# Substitutions in a nanobody designed against a bacterial monooxygenase

The target was a bacterial antibiotic biosynthesis monooxygenase.

Target sequence: MIWRRRKEMVAVVAKIRVQEGKMEEALKSMRAFLPHVAQEEGTLLYTVNRDPSDPNLMVVIERYRDHAAFQAHASSPQMAEFFGKAQSFIAAPPELMLLEEIASA

Starting nanobody (numbered sequentially along the chain): QVQLQESGGGLVQAGGSLRLSCAKSGRTFILLVQGWFRQAPGKEREFVAAINWESDRTNYADSVKGRFTILRDKGMNTAYLQMNSLEPEDTAVYYCAAIDLDVSRQTLEIFWGQGTQVTVSS

Structure prediction before any mutation:
């Protein structure tokens, strides 16, 4: 058994700064994208969150089976459609924390 | 910095065909996807097609499915949009786009070309 395969689970925190007044547009666009994400084999968790203290910050919390699963998500043509449309409502390039998941409940 | 150069636009009669090219130059970290968007006068820029750079899996806007084909040539660092059965409603400026993961800045980036005009006359 090769140790590296199960120990490479990936967590991502994506911070998406939304333009003033555009959060409803951003949520609508994200909801249109979510059905595709739900069918991604290696995507284990994908939640879209608002910060109650920062009305223009959207945070996506994500879990992937491995780095290859993250790459499949990030490079999907459906992600390209979403991200291209997102240019109308984001204020800056999304920031990604790419994390190795070392424990969970 | 990534530079994208579109070519292949022009005037064509309805029912005709055009092939657009998008040559990519400059440095990227990880190219994820290359795609095409278009903008008609007075309208928002809209998605046309995209291709996963590594696997060549594709996605198309419903309005172009069956008529347009996106292709890539990794050796030439170029994406193509084959447009068949063109309609006047396809008239727009077509923009190439590249989506890149910049691992050093930890950002998801999109780069755009200057656009190439496609005009379909009836």
């Amino acid at each position: 058994m090769i140790w590296r395969r199960r120990k490479e689970m990936v967590a991502v925190v994506a911070k998406i700064r939304v333009q003033e007044g555009k959060m409803e547009e951003a949520l609508k666009s994200m909801r249109a994208f979510l059905p595709h994400v739900a069918q991604e084999e290696g995507t284990l968790l994908y939640t879209v969150n608002r910060d109650p203290s920062d009305p223009n910050l959207m945070v996506v919390i994500e879990r992937y089976r491995d780095h290859a699963a993250f790459q499949a998500h990030a490079s999907s043509p459906q992600m390209a459609e979403f991200f291209g449309k997102a240019q109308s409502f984001i204020a800056a390039p999304p920031e990604l924390m790419l994390l190795e998941e070392i424990a969970s409940a | 910095q990534v530079q994208l150069q579109e070519s292949g636009g022009g005037l064509v009669q309805a029912g005709g065909s055009l092939r657009l090219s998008c040559a990519k130059s400059g440095r990227t970290f990880i190219l994820l996807v290359q795609g095409w968007f278009r903008q008609a006068p007075g309208k928002e820029r809209e998605f046309v097609a995209a291709i996963n750079w590594e696997s060549d899996r594709t996605n198309y806007a419903d309005s172009v499915k069956g008529r347009f084909t996106i292709l890539r040539d990794k050796g030439m660092n170029t994406a193509y949009l084959q447009m068949n059965s063109l309609e006047p409603e396809d008239t727009a400026v077509y923009y190439c786009a590249a989506i890149d993961l910049d691992v050093s800045r930890q950002t998801l980036e999109i780069f755009w070309g200057q656009g190439t005009q496609v005009t379909v006359s009836s």

All structures were predicted, and each reported effect reflects a computed assessment of the interface rather than a measurement.

## Trial 1: Asn52→Ile and Arg57→Met

The CDR2 substitutions Asn52→Ile and Arg57→Met together scored below the starting design, which remained the working design. Binder Asn52 had hydrogen-bonded to the backbone and side chain of target Ser75, whereas the nonpolar isoleucine only lay against target Gln71 and Ser75. Binder Arg57 had grazed the target, and methionine made no lasting contact. Framework contacts also shifted, and binder Glu44 gained a salt bridge to target Lys85. The lost hydrogen bonds were a plausible cause, although neither substitution was tested alone.

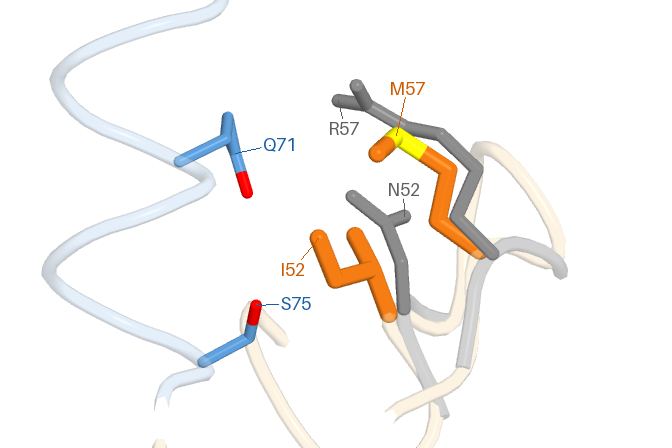
Asn52→Ile and Arg57→Met near target Gln71 and Ser75, with the old binder laid onto the new pose (old side chains gray, new ones orange, target residues blue). Throughout, dashed lines are the polar contacts of just the one model drawn; the description keeps to bonds found in a majority of the models.

## Trial 2: Val33→Ser and Ile110→Tyr

Combining Val33→Ser in CDR1 with Ile110→Tyr in CDR3 was computed to be strongly unfavorable, and the pair was dropped. Binder Val33 had rested on target Ser75 and Ala80, and binder Ile110 on target Phe83 and Gln87. The variant could not be placed reliably, so the effects of added polarity and added bulk could not be separated.

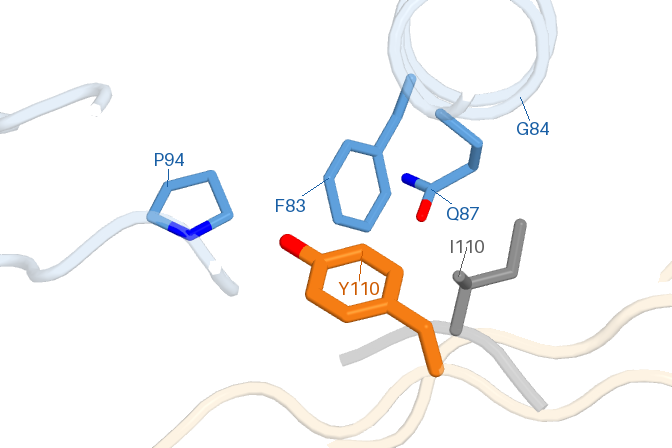
Ile110→Tyr near target Phe83, Gly84, Gln87 and Pro94, with the variant laid onto the earlier design's pose.

## Trial 3: Val33→Phe

Val33→Phe scored below the working design. The ring kept valine's contacts with target Ser75 and Ala80 and also reached Met79, but binder Asn59 lost touch with target Gln78. A large side chain may have crowded this helical surface, disturbing its neighbors more than the extra contact was worth.

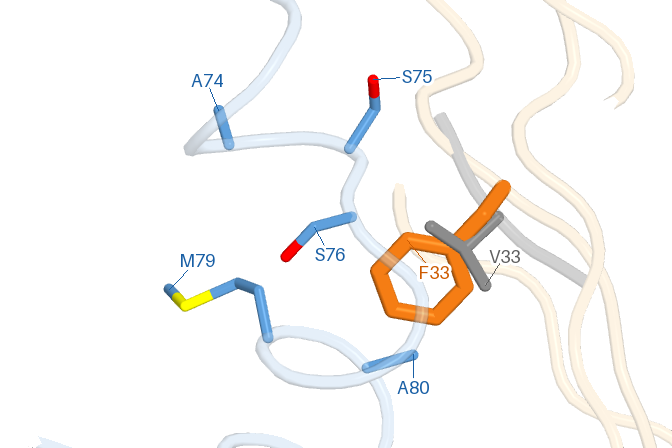
Val33→Phe beside target Ala74, Ser75, Ser76, Met79 and Ala80.

## Trial 4: Leu32→Met

The CDR1 substitution Leu32→Met was computed to be unfavorable. Leucine had sat against target Ala74 and Ser75, which the more flexible methionine only brushed. New contacts from binder framework residues Arg45 and Trp112 to target Gly84 apparently did not compensate, and leucine was retained.

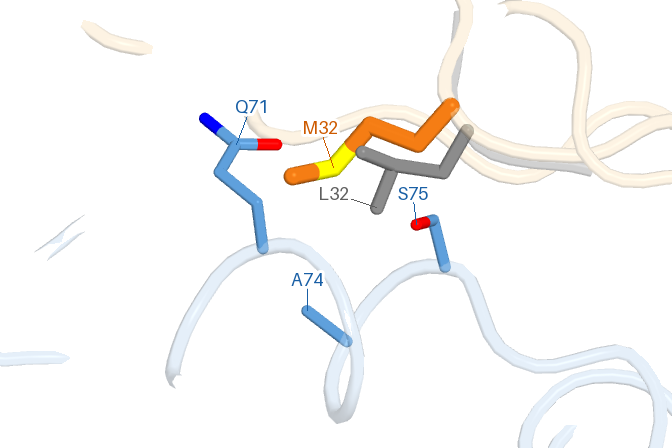
Leu32→Met beside target Gln71, Ala74 and Ser75.

## Trial 5: Leu108→Val

With Leu108→Val in CDR3, the variant scored below the working design. Valine still touched target Phe83 and added Leu96, but the backbone hydrogen bond from binder position 108 to target Pro94 disappeared, as did the contact of binder Thr107 with target Pro93. The shorter side chain, branched at its β-carbon, may have shifted the loop out of alignment.

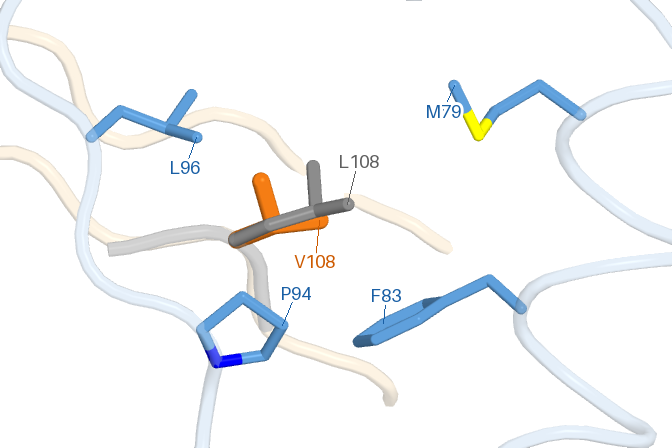
Leu108→Val among target Met79, Phe83, Pro94 and Leu96.

## Trial 6: Leu32→Val and Glu109→Arg

Leu32→Val with Glu109→Arg scored about level with the working design and was not adopted. Binder Val32 made no persistent contact, and binder Arg109 only skimmed target Phe83, whereas glutamate had lain on Pro93. The backbone hydrogen bond between binder Leu108 and target Pro94 was also lost, along with some nearby packing. The contacts did not explain the neutral result.

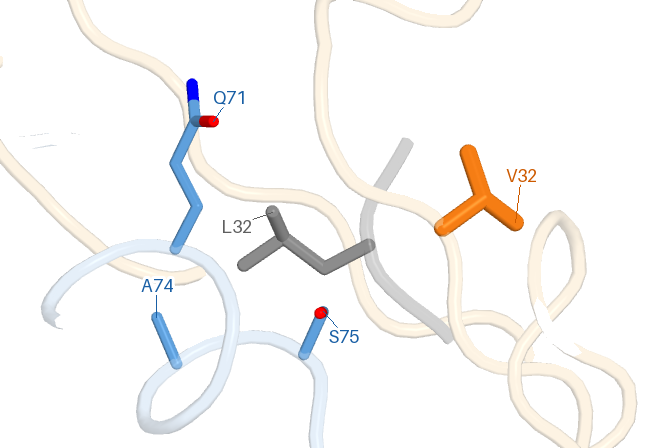
Leu32→Val near target Gln71, Ala74 and Ser75.

## Trial 7: Ala50→Met and Asn52→Val

Made together in CDR2, Ala50→Met and Asn52→Val scored far below the working design and were discarded. No dependable binding orientation emerged. Methionine added bulk where binder Ala50 had met target Pro77, and valine removed the amide that hydrogen-bonded to target Ser75. Either change, or both, could have been responsible.

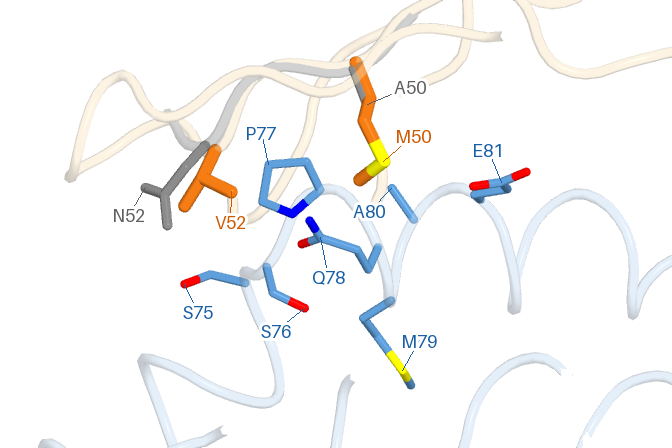
Ala50→Met and Asn52→Val along target Ser75 to Glu81, with the variant laid onto the earlier design's pose.

## Trial 8: Thr107→Leu

Thr107→Leu in CDR3 was computed to be favorable, and this variant became the working design. Leucine contacted the same target residues as threonine, Pro93 and Glu95, while binder Glu109 came away from Pro93. Because no partner was gained, the benefit may have come from a better nonpolar fit to the proline ring and the aliphatic part of the glutamate.

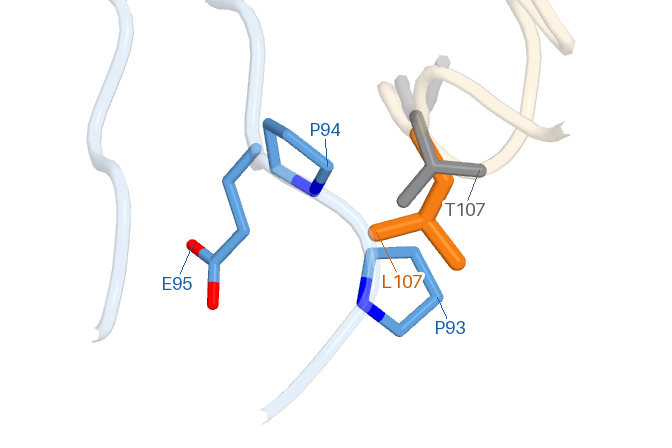
Thr107→Leu beside target Pro93, Pro94 and Glu95.

## Trial 9: Arg57→Asp and Glu109→Leu

Arg57→Asp with Glu109→Leu scored above the working design, and both were carried forward. Binder position 57 stayed at the margin, lightly touching target Pro77. Binder Glu109 had only grazed target Phe83, but leucine settled on Pro93, and the adjacent binder Leu108 gained target Leu96. Binder Asn52 lost its hydrogen bond to the side chain of target Ser75. Better hydrophobic coverage of Pro93 was a reasonable explanation, although the charge reversal at position 57 may also have contributed.

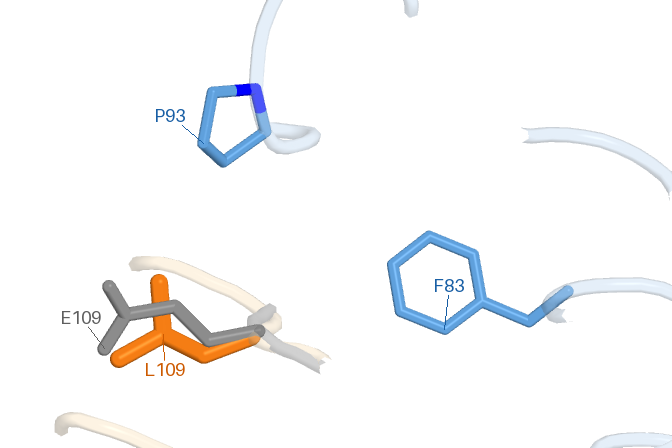
Glu109→Leu near target Phe83 and Pro93.

## Trial 10: Ala50→Phe

Ala50→Phe was computed to be highly unfavorable. Binder Ala50 had rested on target Pro77, but the ring met Ala80 instead. Binder Leu32 lost target Ala74, and binder Asn59 lost target Gln78. These losses suggested that the site lacked room for an aromatic side chain, and alanine was kept.

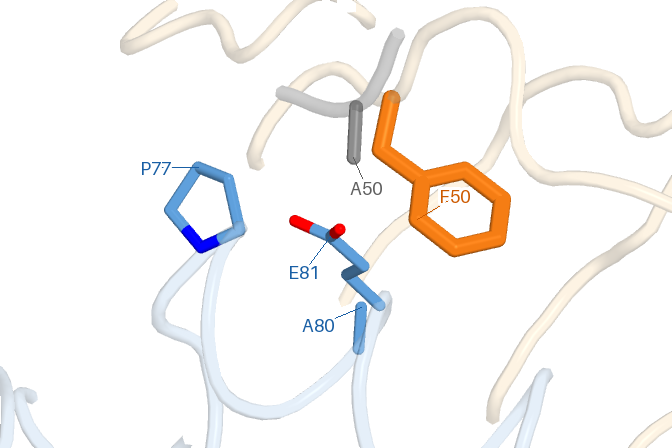
Ala50→Phe near target Pro77, Ala80 and Glu81.

## Trial 11: Glu54→Ser

The CDR2 substitution Glu54→Ser was computed to be essentially neutral and was not kept. Neither side chain made sustained contact with the target, consistent with a position outside the interface.

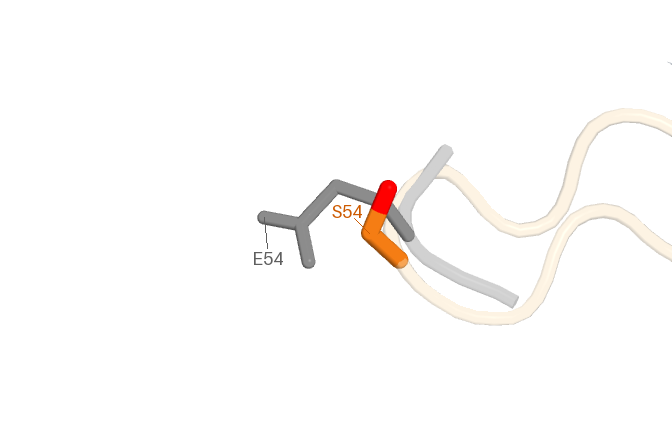
Glu54→Ser, with no target residue close enough to be drawn.

## Trial 12: Asn59→Phe

Asn59→Phe, also in CDR2, scored below the working design. Phenylalanine preserved the contacts with target Pro77 and Gln78 but could not reproduce asparagine's hydrogen bond to target Glu81. The loss of that polar partner for the carboxylate probably accounted for the decline.

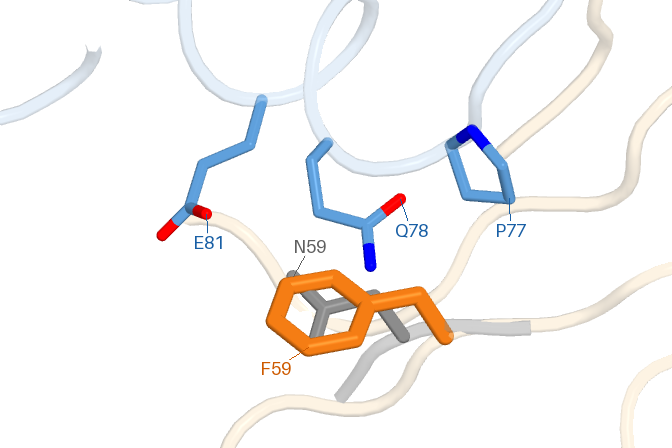
Asn59→Phe beside target Pro77, Gln78 and Glu81.

## Trial 13: Ala50→Pro

Ala50→Pro was computed to be unfavorable. Proline still met target Pro77, but binder Asn59 again lost target Gln78. Proline is somewhat larger than alanine, constrains the backbone and lacks an amide hydrogen, any of which could have altered how CDR2 sat on the target.

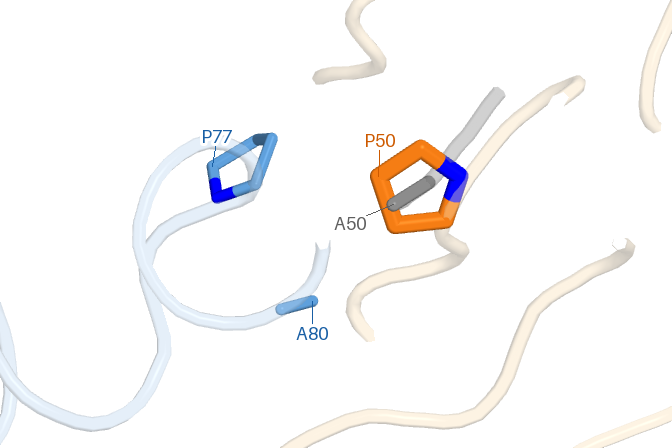
Ala50→Pro near target Pro77 and Ala80.

## Trial 14: Leu107→Ile

The isomeric substitution Leu107→Ile scored below the working design. Isoleucine kept target Pro93 and Glu95 and added Pro94, so lost contacts were not the explanation. Isoleucine and the original threonine are both β-branched, which hinted that leucine's shape mattered as well as its hydrophobicity.

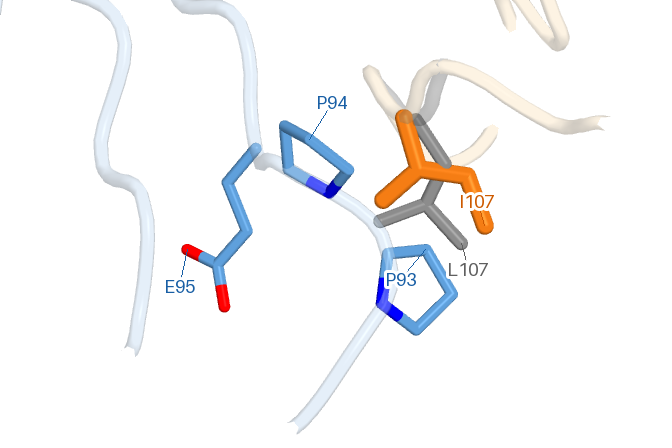
Leu107→Ile beside target Pro93, Pro94 and Glu95.

## Trial 15: Val33→Lys

For Val33→Lys, the computed effect was strongly unfavorable, and the substitution was rejected. The variant had no reliable placement on the target. A long, charged side chain was probably hard to accommodate in the space valine had occupied beside target Ser75 and Ala80.

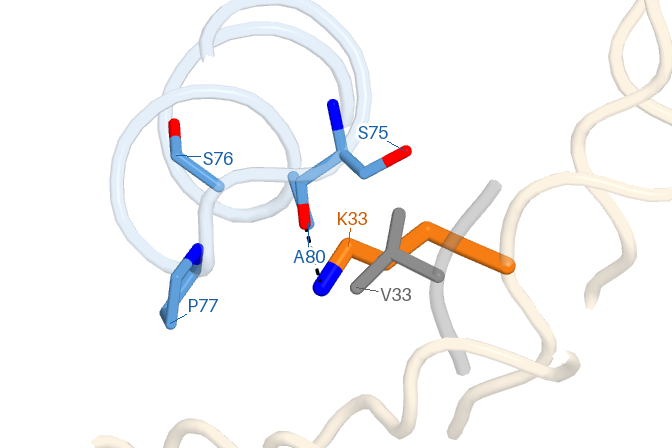
Val33→Lys near target Ser75, Ser76, Pro77 and Ala80.

## Trial 16: Leu109→Ile

Leu109→Ile scored below the working design. Leucine had lain against target Pro93, whereas isoleucine made only glancing contact with target Phe83. With size and hydrophobicity nearly unchanged, branching closer to the backbone seemed to keep the side chain from reaching the proline.

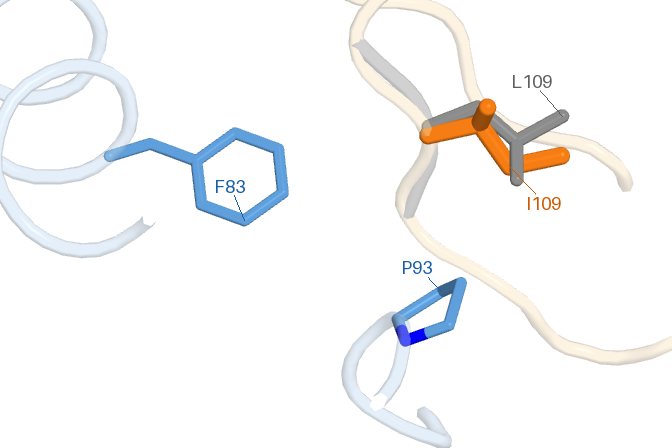
Leu109→Ile near target Phe83 and Pro93.

## Trial 17: Asn52→Ser

Asn52→Ser scored above the working design and was incorporated. At this stage, binder Asn52 touched target Ser75 but hydrogen-bonded only to its backbone. Serine kept that bond and restored the one to the side chain. Its short hydroxyl-bearing side chain apparently suited this close polar contact better than the amide did.

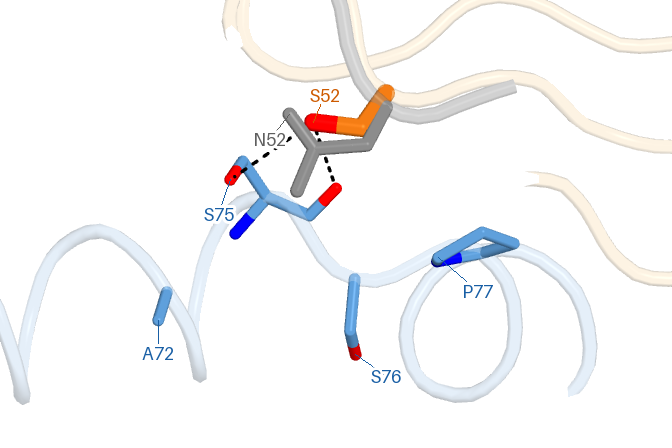
Asn52→Ser near target Ala72, Ser75, Ser76 and Pro77.

## Trial 18: Val33→Ala

Val33→Ala was computed to be favorable and was carried forward. Valine had been in contact with target Ala80, while alanine only lightly touched target Ser75 and Ala80. Added contact therefore did not explain the gain. Together with the phenylalanine and lysine results, it suggested that less bulk here let the surrounding residues seat more easily.

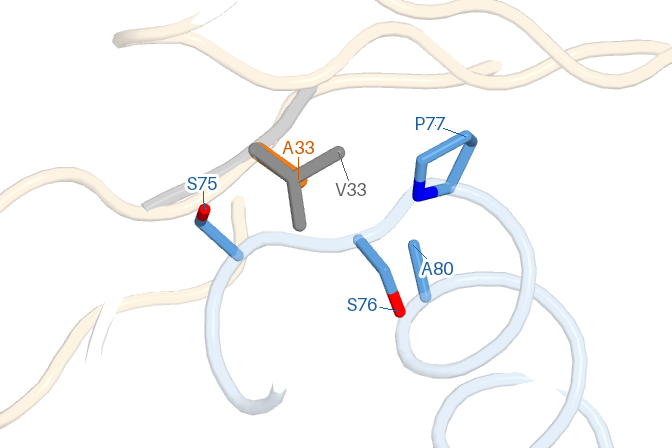
Val33→Ala near target Ser75, Ser76, Pro77 and Ala80.

## The resulting design and the target's preferences

The best design carried Val33→Ala, Asn52→Ser, Arg57→Asp, Thr107→Leu and Glu109→Leu. It scored far above the starting nanobody, and its interface was predicted with confidence.

Final sequence: QVQLQESGGGLVQAGGSLRLSCAKSGRTFILLAQGWFRQAPGKEREFVAAISWESDDTNYADSVKGRFTILRDKGMNTAYLQMNSLEPEDTAVYYCAAIDLDVSRQLLLIFWGQGTQVTVSS

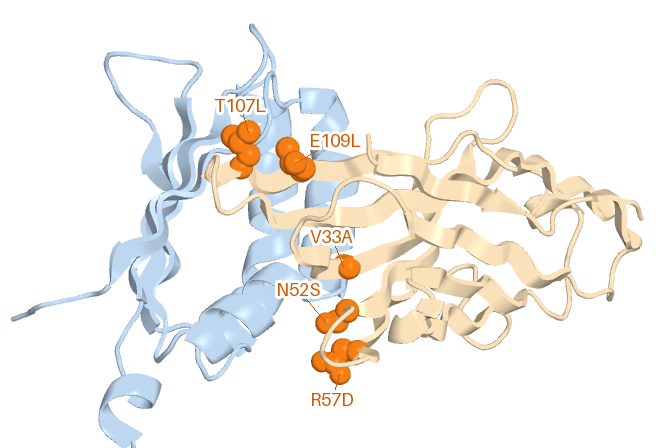
The final complex, with the target in pale blue, the binder in pale orange and the side chains that differ from the start as orange spheres.

The predictions favored a hydrophobic CDR3 along target Pro93 to Leu96 and the nearby Phe83. Leucine was preferred at binder positions 107, 108 and 109, where β-branched alternatives scored lower. Backbone hydrogen bonds joined binder Gln106 to target Leu96 and binder Leu108 to target Pro94. Binder Ile99, Leu101 and Ile110 covered target Phe70, Ala80, Phe83 and Gln87, and framework Phe37, Phe47 and Trp112 met target Glu81 and Gly84, although none of these binder residues was varied alone.

Against target Ala74 to Glu81, the predictions favored compact side chains and well-placed hydrogen bonds: alanine at binder positions 33 and 50, serine at 52 for target Ser75, and asparagine at 59 for target Glu81. Leucine was preferred to methionine at binder position 32. Position 54 appeared to matter little, and the role of Asp57, which touched target Pro77 in the final model, was not isolated. The changes to avoid, according to the predictions, were large side chains at binder positions 33 and 50, lysine at 33, proline at 50, and nonpolar replacements at 59 and probably 52.